# Tuning a minibinder against a Longispora NUDIX hydrolase

The target is a NUDIX hydrolase from Longispora.

Target sequence: MRQIVRRAARALLYDDDGQLLLIQRTKSNRPVYYTTPGGGIEPQDASPVDALRRELREELGATAEGYQQVHINTFSYGGGVVVQYFFVCRLKELDMSARHGPEFDDPSRGRYDLKKVMPPEGLVGLRLRPEGLKDFLVNNHEALMLAAGLAPTDLLEDP

Starting binder: MTDEEFLELAKKNLGKSDEELYELFKDPENGVQLFFEILQKYQASGGDKNEILRVFARYFRRRRQ

Here is the predicted structure of the unmutated complex.
């Protein structure tokens, strides 16, 4: 049996226009890649959603609502597994000037830029971490729009 | 796909009784992830995702009322 060595919470964060908010990572001499907002769940977090609220404030100066778990990713690390919980949610406030944390003041960590894309087309060609997440977002686009409250619930009715 | 047909798919893929599924789908946090799991398995078996999406849309319509 493999032990969980780290748990993280990640946001599939949609704005009112249906754009997905990602973090663009730029490091010297490395290809650009993208991550979802979020990070490790810490002992003081009361839940994965509380961890995610903290991370959104830190990374984007953002608040969101309507958190719903839609996906779990696991991978091997350090003799155990890392579990990532993915929550679809809707952006309420965004203020990049309120971003803070040691990683944003340290040039050796590279850049963390906000990237908005319009799925599913805007995801094509992006190096999105973790492996498999881009396929999940593309293949489940319609279900994610329903969960995010961005699709009408009566347009899929049988003729 | 009817709700009954969806429940049969869910029982098959999750190994749960009617009562267990009813209780799971009452809680929005449980129900949404289960829909995504069933949707992915149904598509992988060659099923038409629109059938599951219609069930999903009905689920959200009922929640919002």

Every structure and every effect on binding described here is computed, and none has been measured.

## The target's surface from F136 to D158

The first trial is Q40H/K49R/R61K, and the variant likely ranks below the starting design, our initial reference. In that design, binder Q40 on helix 3 rests against target F136 and N140. On helix 4, K49 forms a salt bridge with target E142, while R61 pairs with target E157 and hydrogen bonds to the backbone of T153. The variant cannot be placed reliably on the target, even though both basic residues keep their charge, and no single mutation can be blamed.

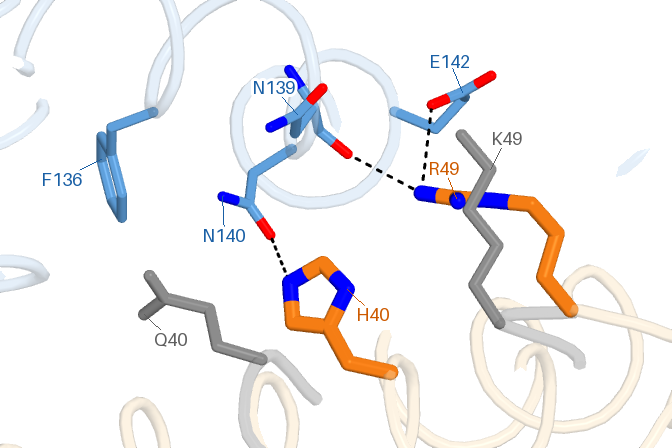
K49R and Q40H near target F136, N139, N140 and E142, with old side chains in gray, new ones in orange and target residues in blue. Each close-up shows one of several predicted models, with close polar atoms joined by dashes; the description keeps to bonds found in a majority of the models.

The binder carrying A57S is predicted to underperform the reference. Binder A57 nestles among target L146, T153 and L156. Serine trades that packing for a hydrogen bond to the T153 backbone, while binder R61 loses its own bond to that backbone and binder Q33 lets go of target I72. A hydroxyl seems a poor exchange for a snug methyl group in this largely nonpolar spot.

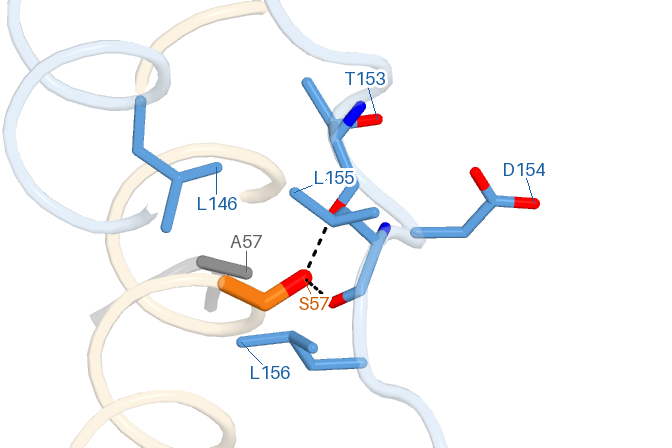
A57S with target L146 and T153 through L156.

As a variant of the reference, F36R/L39F/R54K/R61E is expected to be a weaker binder. Binder F36 lies across target V70, F136, N140, A143 and L144, a mostly hydrophobic patch, whereas arginine only grazes N139 and N140. Binder F39 brushes target E142. The new K54 and E61 make no lasting contact, so the salt bridges to target D158 and E157 disappear. The binder settles into a different pose, plausibly because both packing and charge pairing have been disturbed.

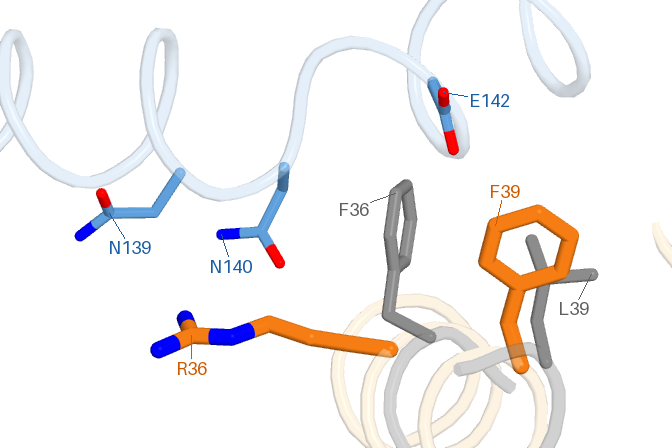
F36R and L39F near target N139, N140 and E142, with the old binder laid onto the new pose.

## Around target Q69 and E142

With E29N/V32F built in, the target should find the binder a far looser partner. Both positions lie on helix 3, where E29 skims target Q69 and V32 skims the strand from Q68 to V70. The variant has no dependable pose. Such light contacts do not explain so large a loss, though a phenyl ring may need more room than the valine leaves.

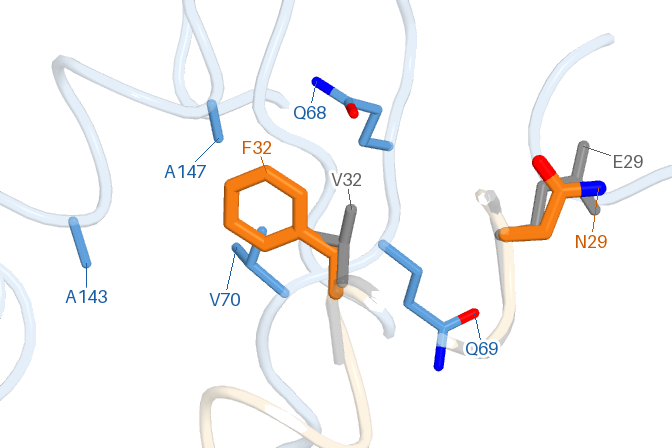
V32F and E29N near target Q68, Q69, V70, A143 and A147, with the variant laid onto the earlier design's pose.

In the next trial, K49L is predicted to weaken binding sharply. Leucine cannot replace the salt bridge from binder K49 to target E142, and no convincing complex emerges. Because this mutation comes alone, it is direct evidence that the lysine matters, probably through that charge pair.

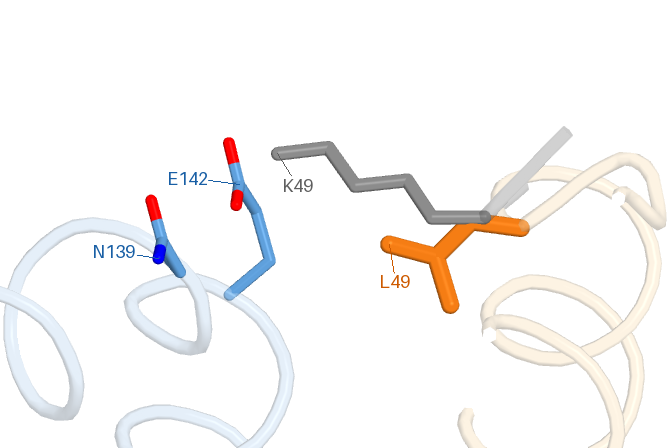
K49L beside target N139 and E142.

## Helix 4 and the target's tail

When it comes to L39Y/R54F, modelled binding gets worse. Binder L39 has only a glancing contact with target N140 and A143. Binder R54 does much more, hydrogen bonding to the backbone of target L156, leaning on E157 and D158, and forming a salt bridge with D158. Phenylalanine offers neither the charge nor the hydrogen bond donors that suit this acidic tail. That may be why the pose becomes uncertain, although the tyrosine could contribute.

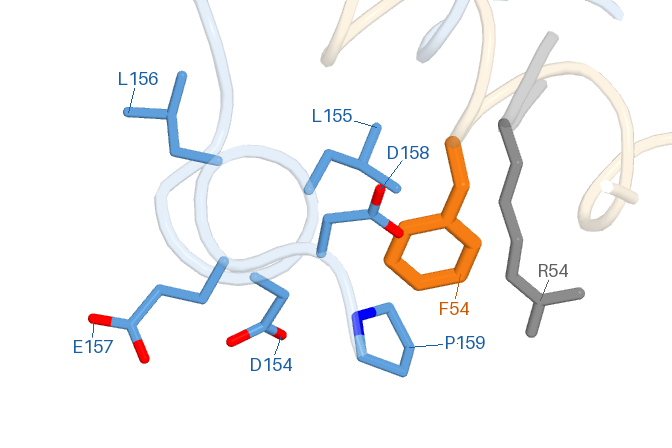
R54F along target D154 through P159.

With F36Q/R54Q/A57E/F60N, the binder likely ranks below the reference. Three of its nonpolar residues turn polar: F36 on the hydrophobic patch, A57 among target L146, T153 and L156, and F60 against target L146 and A147. Meanwhile, Q54 lacks the charge to pair with target D158. No trustworthy pose results, as one might expect when polar groups face greasy surfaces.

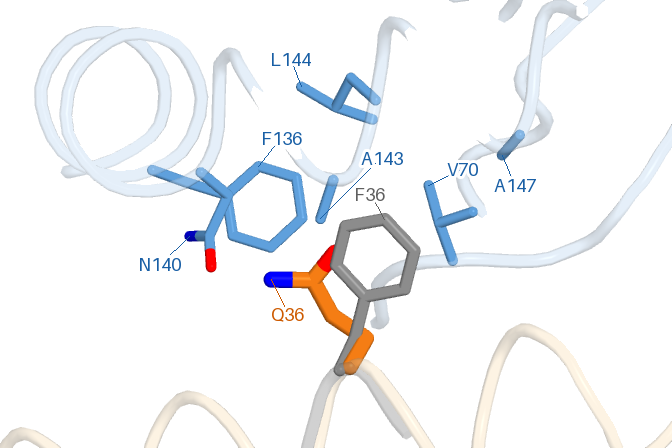
F36Q near target V70, F136, N140, A143, L144 and A147, with the variant laid onto the earlier design's pose.

## The target's strand and the neighbouring helix

The binder carrying Q33F is predicted to outperform the reference. On helix 3, Q33 hydrogen bonds to target Q69 and touches I72. Phenylalanine gives up that bond but spreads over target Q69, V70, H71 and I72, and binder F36 picks up contact with target A147. Covering this strand with a broad nonpolar ring appears to be worth more than the polar link. Q33F joins the reference.

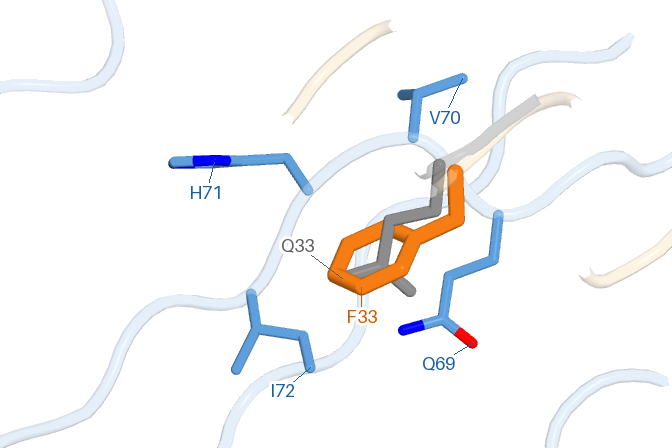
Q33F against target Q69, V70, H71 and I72.

As a variant of this new reference, L39H/L53F/R54L/R63L is expected to bind more weakly. Binder H39 gains a hydrogen bond to target N140, and F53 extends beyond target E142 and A143 to L146 and L155. However, L54 loses the salt bridge to target D158, and L63 loses the hydrogen bond to target Q68. Binder A57 also slips off target L146 and T153, and R61 releases the T153 backbone while touching L156. The added contacts apparently do not make up for these losses.

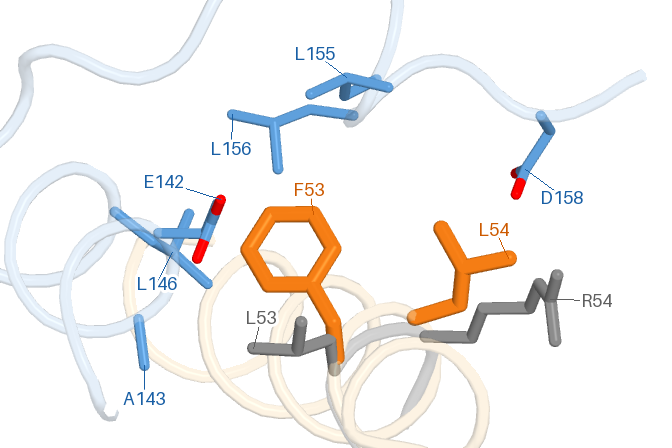
L53F and R54L near target E142, A143, L146, L155, L156 and D158.

With F36V/F60L/R61K built in, the target should find the binder a tighter partner. All three side chains shrink and touch less. Binder V36 keeps only target V70 and F136, L60 keeps L146, and K61 retains the salt bridge to E157 while leaving T153. Binder Q40 gains packing against target N140. Smaller residues may let the helices seat more comfortably, but the contacts do not establish this or single out a mutation. All three carry forward, including R61K, which fared differently in the first trial's combination.

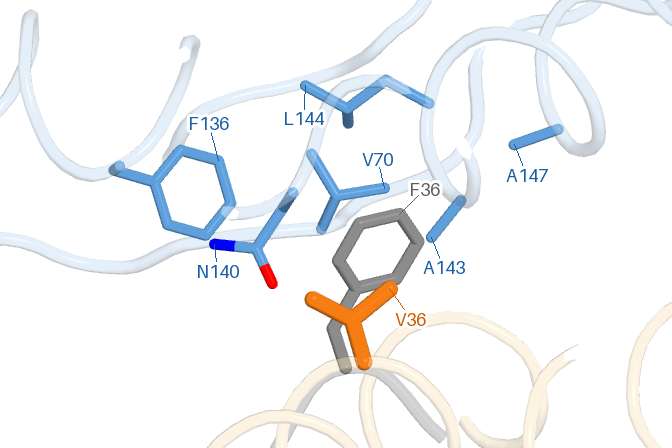
F36V with target V70, F136, N140, A143, L144 and A147.

F33T/Q40R is predicted to weaken binding greatly. Threonine is too short to reproduce the reach of binder F33 from target Q69 to I72, and arginine brings a long, charged side chain to where binder Q40 meets target F136 and N140. Either could explain why the variant finds no reliable placement.

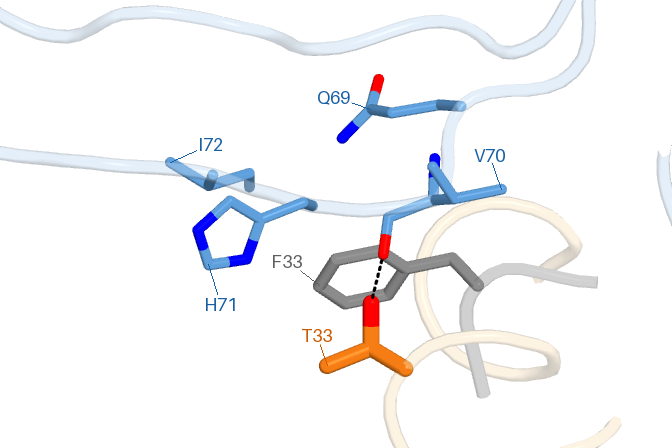
F33T beside target Q69, V70, H71 and I72.

As for F33H/F56L, modelled binding gets much worse. Binder H33 still packs against target V70 and I72 and makes a backbone-to-backbone hydrogen bond with Q69, but its smaller, more polar ring no longer covers Q69 and H71. Binder L56 touches target A143 and L146 just as F56 does. The visible loss is at position 33, though reduced bulk at 56 may also matter.

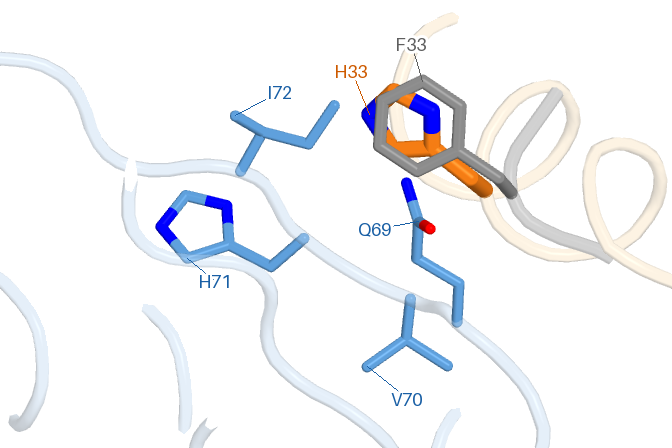
F33H against target Q69, V70, H71 and I72.

## The rim and the contacts beside E142

With D18E/Q43M, the binder likely ranks above the reference. Position 18, on helix 2, has no persistent contact with the target either way. On helix 3, Q43 grazes target N139, and methionine grazes both N139 and N140. A flexible nonpolar side chain may suit this edge, but so small a change hardly explains the gain. Both mutations enter the reference.

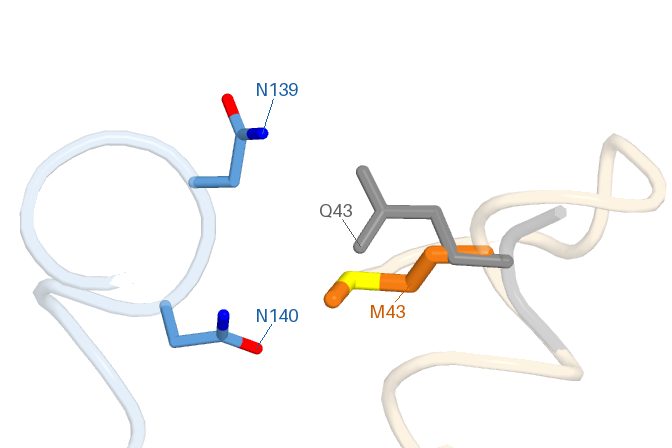
Q43M near target N139 and N140.

The binder carrying F33L/K49Y/R64Q is predicted to fall far short of the reference. Binder L33 keeps the backbone hydrogen bond to target Q69 and packs from Q69 to H71, but misses I72. Y49 leans on target E142 and hydrogen bonds to the A143 backbone, at the cost of the salt bridge. Q64 drops the bond that R64 makes to the backbone of target L146. Binder L53 does gain contact with L146, yet each mutation surrenders something, and the lost charge pair echoes K49L.

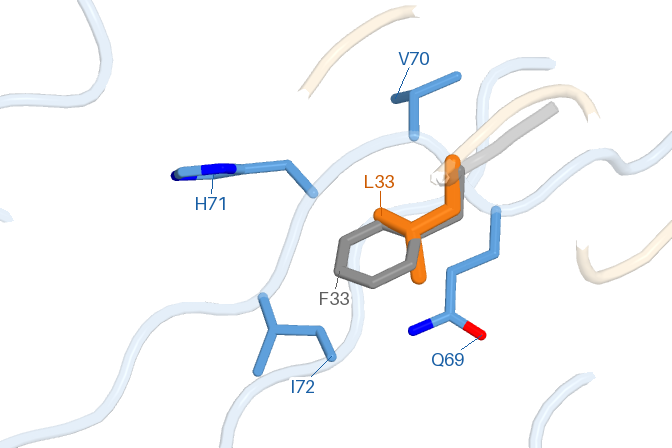
F33L against target Q69, V70, H71 and I72.

As a variant of the reference, L53N/R64M is expected to be a much weaker binder. Binder L53 packs against target E142 and A143, a job that the shorter, polar asparagine is poorly suited for. Methionine cannot donate the side-chain hydrogen bond that binder R64 gives to the target's L146 backbone. The pose becomes unreliable, and the two effects cannot be separated.

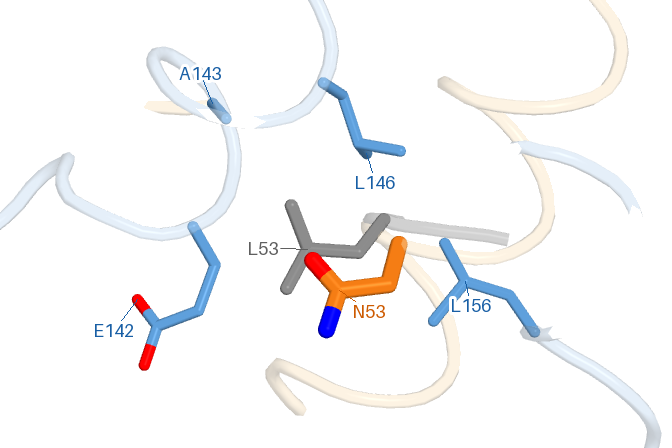
L53N near target E142, A143, L146 and L156, with the variant laid onto the earlier design's pose.

With Y42H/N50M/V55P/R63M built in, the target should find the binder a tighter partner. None of these binder positions holds a stable contact in the reference, and afterwards only M50 brushes target L156. Elsewhere, binder V36 gains packing on target V70, M43 settles against N139, and R54 hydrogen bonds to the L156 backbone, while F33 loses its backbone bond to Q69. The benefit may therefore be indirect. Proline usually strains a helix, and nothing here shows that V55P helps on its own. All four mutations carry forward.

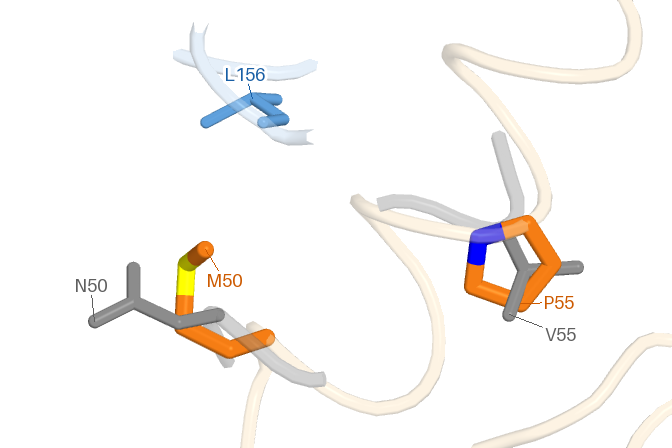
N50M and V55P with target L156.

S45E is predicted to leave binding about the same. Neither serine nor glutamate at this helix 3 position engages the target, so the added charge probably just faces solvent. The reference keeps S45.

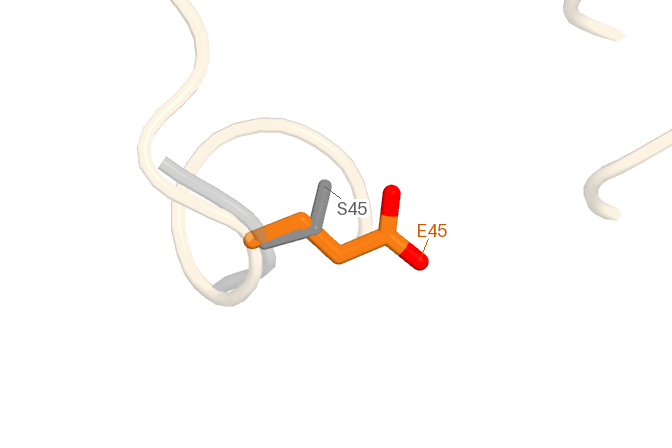
S45E, with no target residue close enough to be drawn.

## From the strand to the tail

When it comes to F33L/Q40L/K49I/F56M, modelled binding gets far worse. The binder loses its rings at 33, over the target's strand, and at 56, over target A143 and L146. It also loses the amide of Q40 beside target N140 and the charge of K49 opposite target E142. No credible pose remains. Every replacement is hydrophobic, which suggests that greasiness alone cannot stand in for shape and charge.

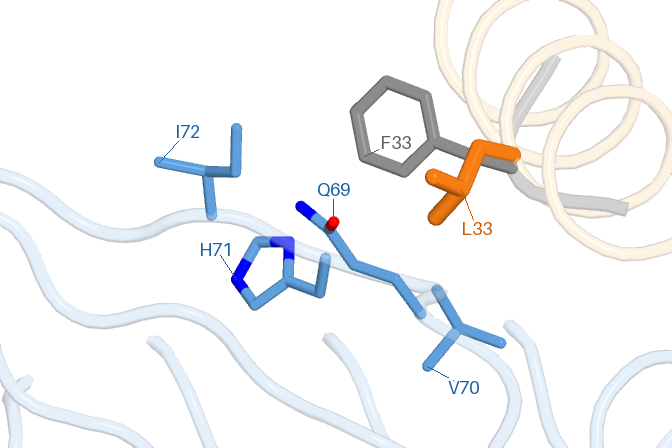
F33L near target Q69, V70, H71 and I72, with the variant laid onto the earlier design's pose.

With L39I/R54F/R58K/K61H, the binder likely ranks far below the reference. Binder L39 only skims the target, and R58 has no regular partner there. The likelier trouble is at the target's tail: F54 cannot keep the arginine's links to D158 and the L156 backbone, and a mostly neutral H61 is a poor partner for E157. Again, the complex cannot be modelled with confidence.

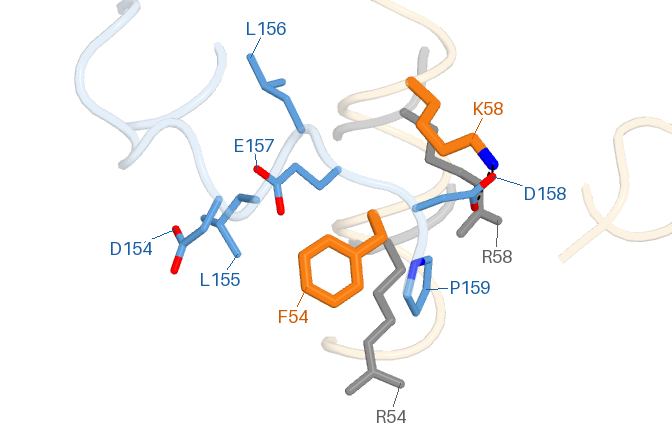
R54F and R58K near target D154 through P159.

## What this target wants

The best design carries D18E/Q33F/F36V/Y42H/Q43M/N50M/V55P/F60L/R61K/R63M. It is predicted to bind far better than the starting design, with a confidently modelled interface.

Final binder: MTDEEFLELAKKNLGKSEEELYELFKDPENGVFLFVEILQKHMASGGDKMEILRPFARYLKRMRQ

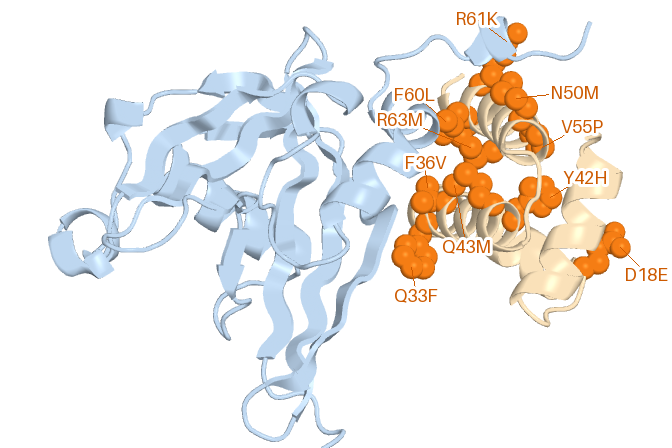
The final complex, with the target in pale blue, the binder in pale orange and side chains that differ from the start as orange spheres.

On binder helix 3, the predictions favor phenylalanine at 33 to cover target Q69 through I72, the only gain traced to a single mutation. Beside it, V32 meets target Q68, and a compact nonpolar residue at 36 suffices for V70 and F136. Binder Q40 and M43 continue the contact along target F136, N139 and N140.

On helix 4, they favor a nonpolar face of L53, F56, A57 and L60 against the target's surface around A143 and L146, with position 57 staying small. Around that face they favor basic residues: binder K49 for target E142, R54 for D158 and the L156 backbone, K61 for E157, and R64 for the backbone of L146 and A147.

The predictions argue against removing the lysine at 49 or putting a hydroxyl at 57, each of which is costly alone. With less certainty, since these mutations come in groups, they also argue against smaller residues at 33, polar ones at 36, 53 or 60, replacing Q40 or R54, and giving up the positive charge at 61 or 64.